Engineer: What surface does this minibinder cover on its target, a DUF1499 domain-containing protein from Alphaproteobacteria?

The target sequence is MNIYLKLFIWFGGGYAIIKGISIGTSEGISAGIYKGLLNGIFFGVFMSITIGWWQKRKTKKLKKKYGRDVSPNQSETFIVSGSFEDTFQKSLDGIKSFKGKLYASKKEENLIQATTGISWKSFGENIEIFLKKKEEGIIEITISSKPANPIQLIDYGKGRQNVLSFIEYMNNN

The 77-residue starting binder is SELVEKIVERRFQERERRLERLLQEVVRALRQRPTTPEEEREKEREVARAVRKYNRVLRRAKRENQADNALLAAVNQ

A model of the two together, with the target as the first chain:
Amino acid sequence: MNIYLKLFIWFGGGYAIIKGISIGTSEGISAGIYKGLLNGIFFGVFMSITIGWWQKRKTKKLKKKYGRDVSPNQSETFIVSGSFEDTFQKSLDGIKSFKGKLYASKKEENLIQATTGISWKSFGENIEIFLKKKEEGIIEITISSKPANPIQLIDYGKGRQNVLSFIEYMNNN
Amino acid sequence: SELVEKIVERRFQERERRLERLLQEVVRALRQRPTTPEEEREKEREVARAVRKYNRVLRRAKRENQADNALLAAVNQ
Repeated sequence: MNIYLKLFIWFGGGYAIIKGISIGTSEGISAGIYKGLLNGIFFGVFMSITIGWWQKRKTKKLKKKYGRDVSPNQSETFIVSGSFEDTFQKSLDGIKSFKGKLYASKKEENLIQATTGISWKSFGENIEIFLKKKEEGIIEITISSKPANPIQLIDYGKGRQNVLSFIEYMNNN
Repeated sequence: SELVEKIVERRFQERERRLERLLQEVVRALRQRPTTPEEEREKEREVARAVRKYNRVLRRAKRENQADNALLAAVNQ
């Protein structure tokens, strides 16, 4: 679901309920439903456009200031030398480099899932590490970090830090 | 626009070929069969150097691919 639709439903819906109840108790049920929906639609649209526009400007400004992609989802791909089994185990050990905890170890899918939050759906970041055998003795690793909270629209540095810390661990160990 | 698409496609292919050549350098370094401890250390250094070079070029290629994809999107509007 796109972020603008989520903002519309959350803010518009909440406001529609509040105003619908208020007007319904003073002007009647028909008026409460009608005016609640109109107020919710206007407020939802206004907040979605305003917040979306502000986020877009902020993201563009931060990208210019820091010279990097500040999107909420951060990822990198790199290779290491070694066997798949050794690399998989080293990647599990590397979860500590970004202070994460293991959520799932899916060796049959070449996938490790970790979180820096209390759970997969809590605040923090969700990290996925994919391993692909590129050649004999060469493993390609893709690590991604994204906020667990879908409302977070900018990576303020933690997502990039998680990715870079893991790469440094894998290069040094 | 068709010319721009051909130029971008050629760039993608050139980056892919460069990465493939660098990958083969890593493979070649890994296939060495050292017989002394000194040869073993030299193999490890060669593999590490080749891996670092591949990763550096891979990061550059991804940035360049992103820029060329943005160009294609702008041209095809």

Analyst: It covers a strand and a neighbouring strand-and-loop patch. On the binder's second helix, V51 and Y54 rest against target I79, L58 meets target T77, and N55 lies against target F78 while hydrogen bonding to the I79 backbone. On the first helix, L23, V26, V27 and L30 together cover target K134, E135 and I138. Binder E20 sits near target E135, another negative charge. All structures and binding effects here are computed predictions, not experimental measurements.

Engineer: Each candidate modifies the best binder so far, the parent sequence. What do the substitutions Q24H and V27N do?

Analyst: They are predicted to impair binding. N27 trades valine's packing against target E135 for a hydrogen bond, and H24 loses glutamine's faint contact there. An exposed hydrogen bond competes with water, so it may bring little benefit, though either substitution could be responsible.

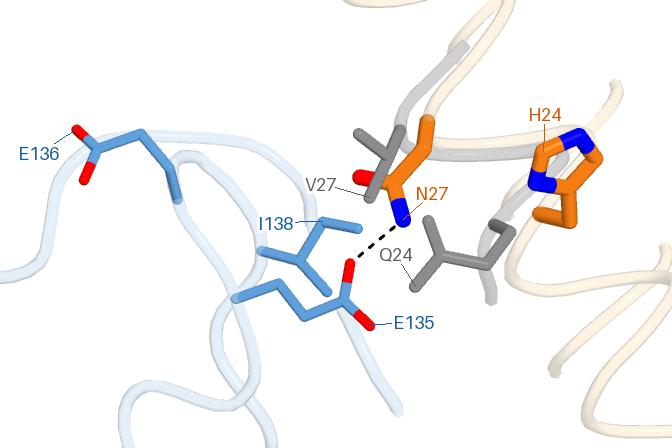
V27N and Q24H beside target E135, E136 and I138, with old side chains gray, new ones orange and target residues blue. Here and below, any dashes link polar atoms that lie close in one sampled model; only those that persist from model to model count as bonds in the text.

Engineer: What about N55Q and L58K, on the second helix?

Analyst: That pair is predicted to impair binding severely, and the candidate has no reliable placement on the target. Glutamine's extra length may spoil the hydrogen bond to the target's I79 backbone, while lysine brings a charge where leucine met target T77. Their effects cannot be separated.

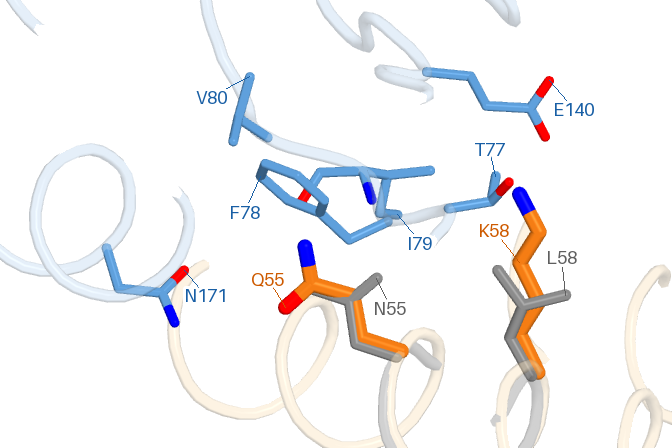
L58K and N55Q overlaid on the parent's pose, near target T77, F78 and I79.

Engineer: How does L23I with Q24N and L58Y fare?

Analyst: A large impairment of binding is predicted. I23 keeps target K134 and I138 but loses E135, N24 makes no lasting contact, and Y58 still meets target T77. The new shapes may fit less well, but these modest contact changes do not explain so large a drop.

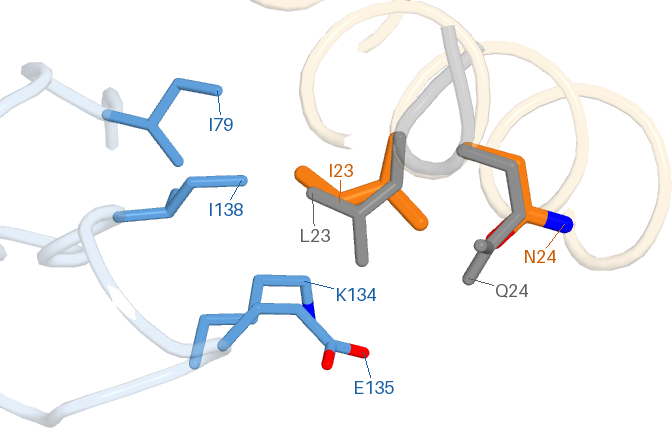
L23I and Q24N beside target I79, K134, E135 and I138.

Engineer: Suppose the substitutions are Y54V, N55M and K62R.

Analyst: Binding is predicted to suffer greatly, with no dependable bound arrangement. Valine offers target I79 much less surface than tyrosine, and methionine lacks asparagine's hydrogen-bonding amide. Either loss could matter. K62R preserves the charge at a position that only grazes target E76 in the parent sequence.

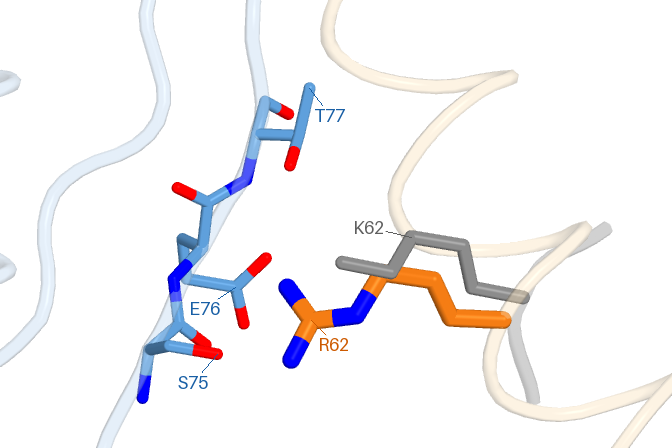
K62R overlaid on the parent's pose, near target S75, E76 and T77.

Engineer: And I7T, Q13P and L23F?

Analyst: This candidate is predicted to improve binding and becomes the parent sequence. Like leucine, F23 lies against target K134, E135 and I138, and its broad ring may better cover the isoleucine and the carbon stems of the charged residues. Binder positions 7 and 13 have no persistent contact before or after, but proline can bend a helix, so F23 cannot take sole credit. Binder V27 stops packing against target E135. Binder E20 also moves clear of that charge, though it does so in some impaired candidates too.

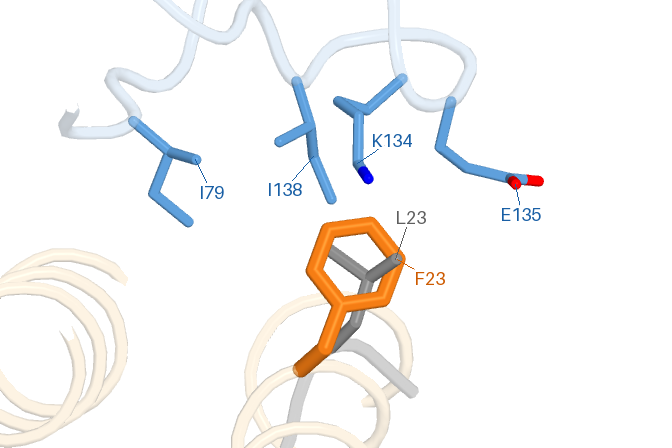
L23F beside target I79, K134, E135 and I138.

Engineer: On that parent sequence, what follows from Y54R, R59Y and K62H?

Analyst: They are predicted to impair binding sharply, and the binder sits differently. In the parent sequence, Y54 covers target I79, R59 leans on target E76, and K62 hydrogen bonds to target S75. Now R54 only brushes target T77, Y59 meets target I167, E168 and N171, and H62 meets target Q161 and L164. Even with a hydrogen bond from Y59 to target N171, the new contacts apparently cannot replace those along the strand.

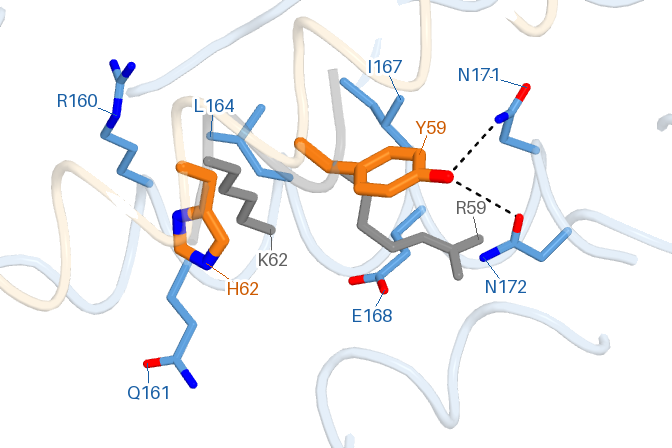
R59Y and K62H near target Q161, L164, I167, E168 and N171, with the parent overlaid on the new pose.

Engineer: What if valine takes both positions, as Y54V and N55V?

Analyst: The prediction is heavily impaired binding, without a trustworthy complex. The ring against target I79 and the amide bonded to its backbone are both gone. Valine is also a relatively poor helix former, which may add to the cost.

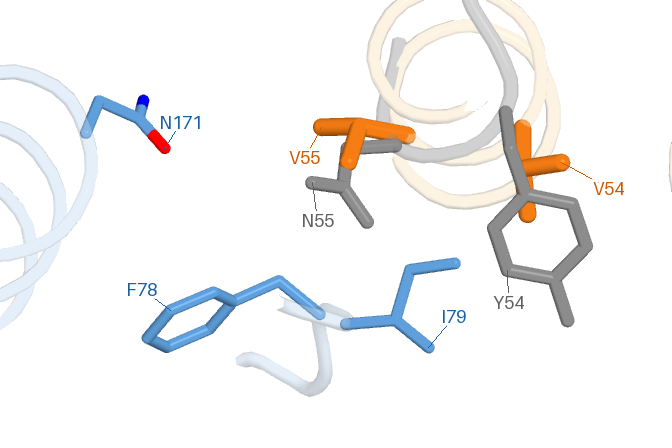
N55V and Y54V overlaid on the parent's pose, near target F78, I79 and N171.

Engineer: How about Y54L, L58V and R59W?

Analyst: These too are predicted to impair binding severely, leaving the binder's position uncertain. They replace the side chains that meet target I79, T77 and E76, respectively. Leucine may be a poor stand-in for the ring, and tryptophan removes a positive charge beside an acidic residue. Hydrophobicity alone seems insufficient here.

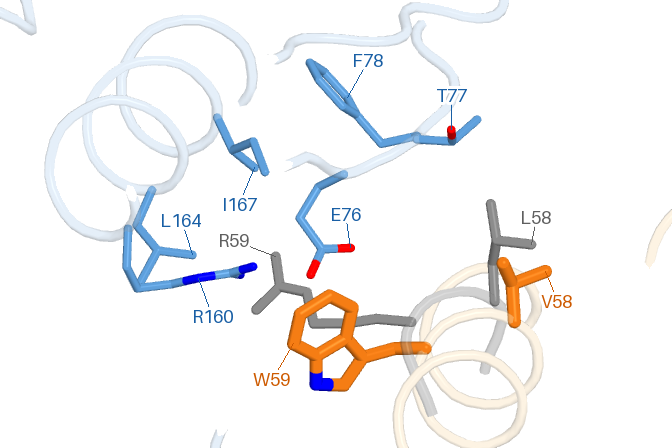
R59W and L58V overlaid on the parent's pose, near target E76, T77 and F78.

Engineer: What happens with V51I and L58A?

Analyst: Binding is predicted to improve, and both substitutions enter the parent sequence. Where valine reaches only target I79, the larger I51 extends along the strand to V80 and S81. Binder F23 also gains contact with target I79. A58 gives up target T77, so that contact appears dispensable in this setting. Wider strand coverage is a plausible cause, although small, helix-friendly alanine may also help the binder settle.

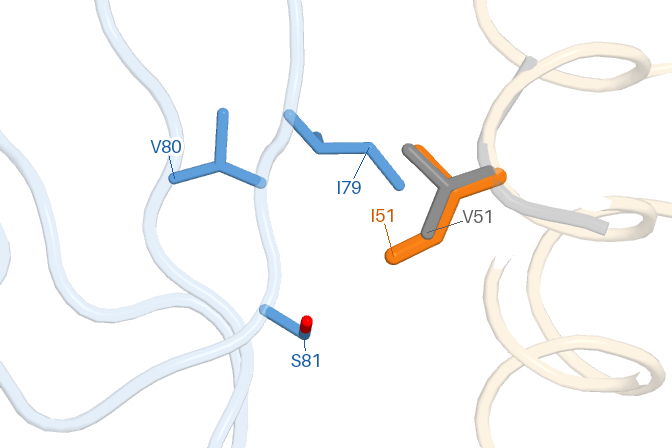
V51I beside target I79, V80 and S81.

Engineer: Then what do I51V and K62S do?

Analyst: Together they are predicted to impair binding. V51 retreats to target I79 alone, and the short S62 loses lysine's hydrogen bond to the target's S75 backbone. This fits a benefit from reach at both positions, without showing which matters more.

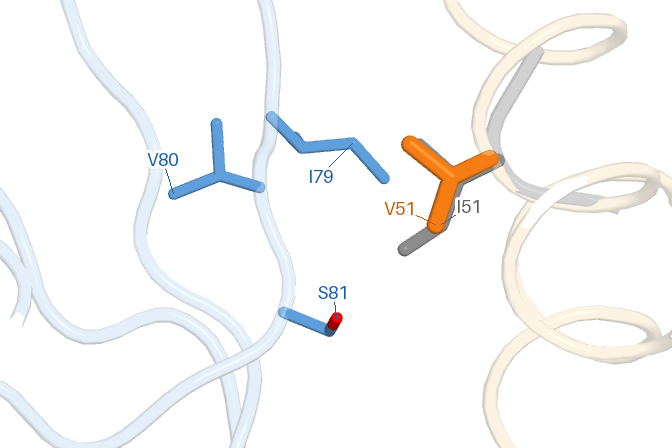
I51V beside target I79, V80 and S81.

Engineer: Consider E9M, E44A and N69D.

Analyst: Predicted binding is essentially unchanged, so the parent sequence stays. None of these positions engages the target steadily with either residue, which probably explains why their charges can change.

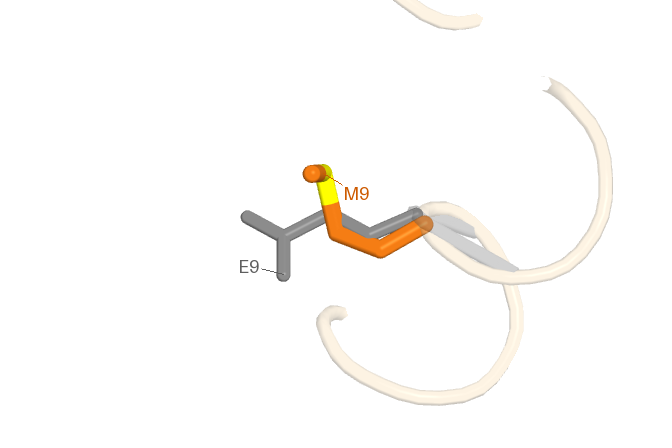
E9M, with no target residue near enough to draw.

Engineer: And K53R, A61V and Q77G?

Analyst: They leave predicted binding about level and are not kept. Binder positions 53 and 61 lie on the second helix and 77 ends the chain, all without sustained target contact before or after.

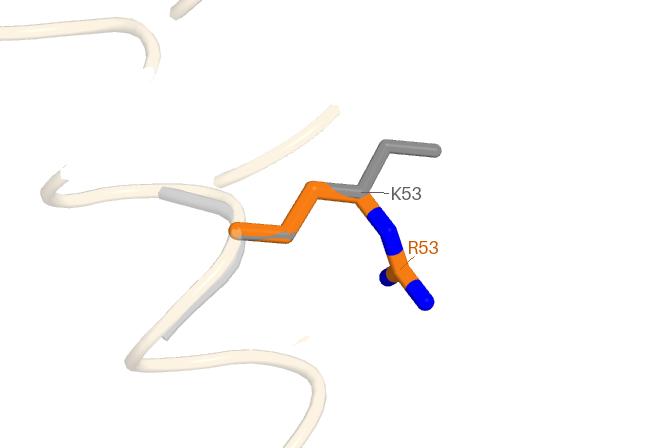
K53R, with no target residue within drawing range.

Engineer: Back on the first helix, what about F23K and V27F?

Analyst: This pair is predicted to impair binding greatly, and no convincing placement emerges. In the parent sequence, F23 spans target I79, K134, E135 and I138. Lysine would put a positive charge beside those isoleucines and the target's own lysine, a likely penalty. A bulky F27 might also crowd a spot where valine only skims target E135 and I138.

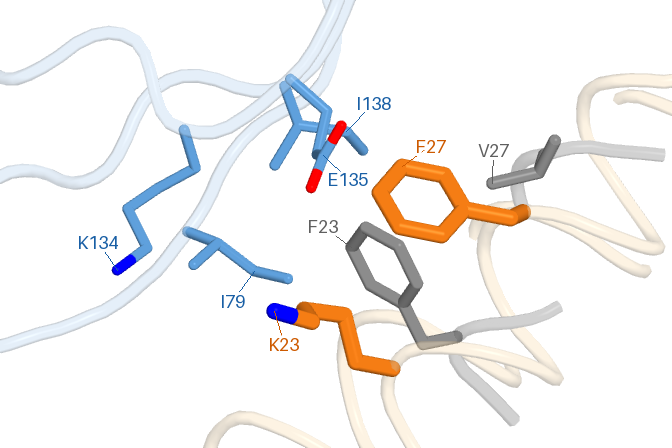
F23K and V27F beside target I79, K134, E135 and I138.

Engineer: How does the candidate with F23I, V26P and R31H compare?

Analyst: Little change in binding is predicted, and the parent sequence stands. I23 holds target K134, E135 and I138, and P26 holds target I138, but both lose I79. H31 drops arginine's salt bridge to target E135. Elsewhere, binder L30 gains target G137, and binder K62 forms a salt bridge with target E76 as R59 stops packing there. These gains may offset the losses, and position 23 apparently need not be aromatic.

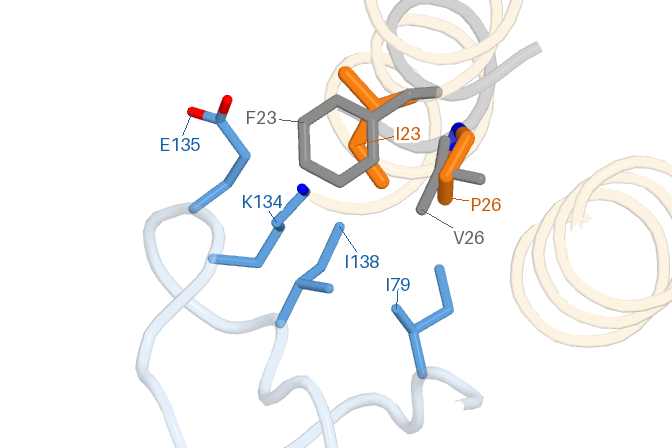
F23I and V26P beside target I79, K134, E135 and I138.

Engineer: What comes of V27P, R31K and I51A?

Analyst: They are predicted to impair binding by a wide margin. A51 keeps target I79 but loses V80 and S81, K31 lacks the salt bridge to target E135, and binder V26 leaves target I79. Packing by P27 against target I138 and by binder R52 against target N171 does not compensate. Since the previous candidate tolerates losing that salt bridge, the shortened position 51 or helix distortion by P27 seems the likelier cause.

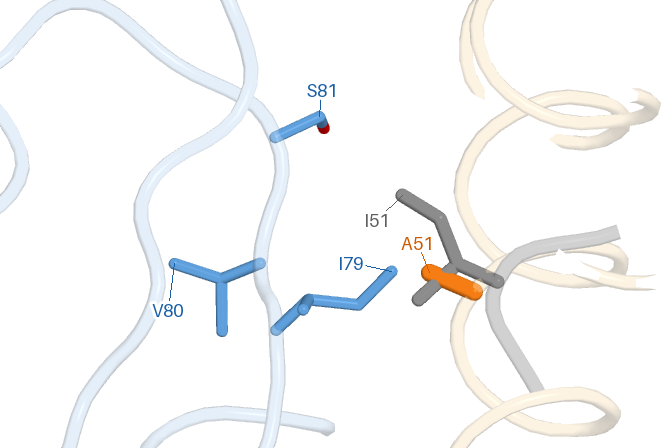
I51A beside target I79, V80 and S81.

Engineer: What is the effect of V26A and E46A?

Analyst: Binding is predicted to hold about steady, and neither is carried forward. A26 loses target I79 and only brushes I138, while binder position 46 remains without stable contact. Binder I51 slips off target S81, but L30 picks up target G137, perhaps compensating.

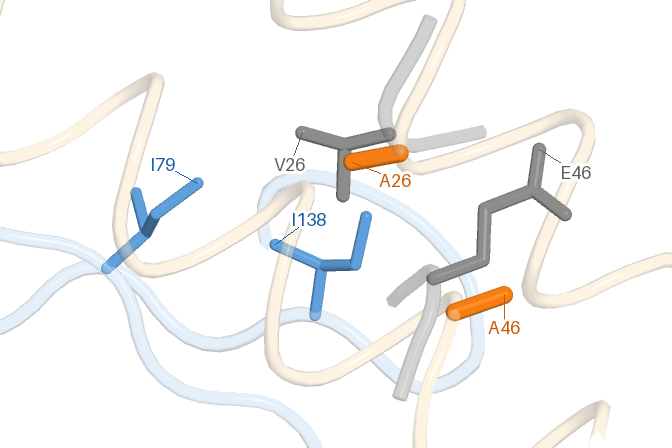
V26A and E46A, shown with target I79 and I138.

Engineer: Which design comes out best overall?

Analyst: The one carrying I7T, Q13P, L23F, V51I and L58A. Together these are predicted to improve binding over the start, with a confidently modelled interface.

Its sequence is SELVEKTVERRFPERERRLERLFQEVVRALRQRPTTPEEEREKEREVARAIRKYNRVARRAKRENQADNALLAAVNQ

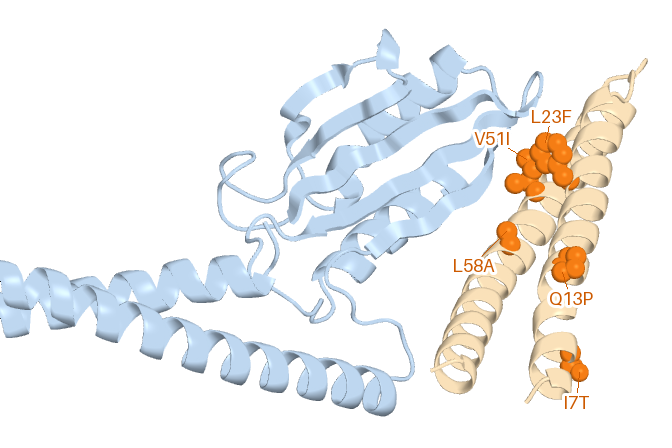
The whole final complex, with the target pale blue, the binder pale orange and side chains that differ from the start as orange spheres.

Engineer: So what does this target want from a binder?

Analyst: The predictions favor hydrophobic coverage of target I79 and I138. On the binder's first helix, that means a sizeable nonpolar residue at 23, with phenylalanine reaching both, supported by L30 and a more tolerant position 26. On the second, they favor I51 along target I79 to S81, Y54 against target I79, and the N55 amide bonded to that residue's backbone. Position 58 can be small.

Positive side chains suit the rim: binder R59 pairs with target E76, K62 bonds to the target's S75 backbone, and R31 makes an apparently replaceable salt bridge with target E135.

Because the substitutions come in groups, these individual preferences remain inferences. The predictions argue against combinations that put lysine at 23, shrink 51, or replace Y54 or N55.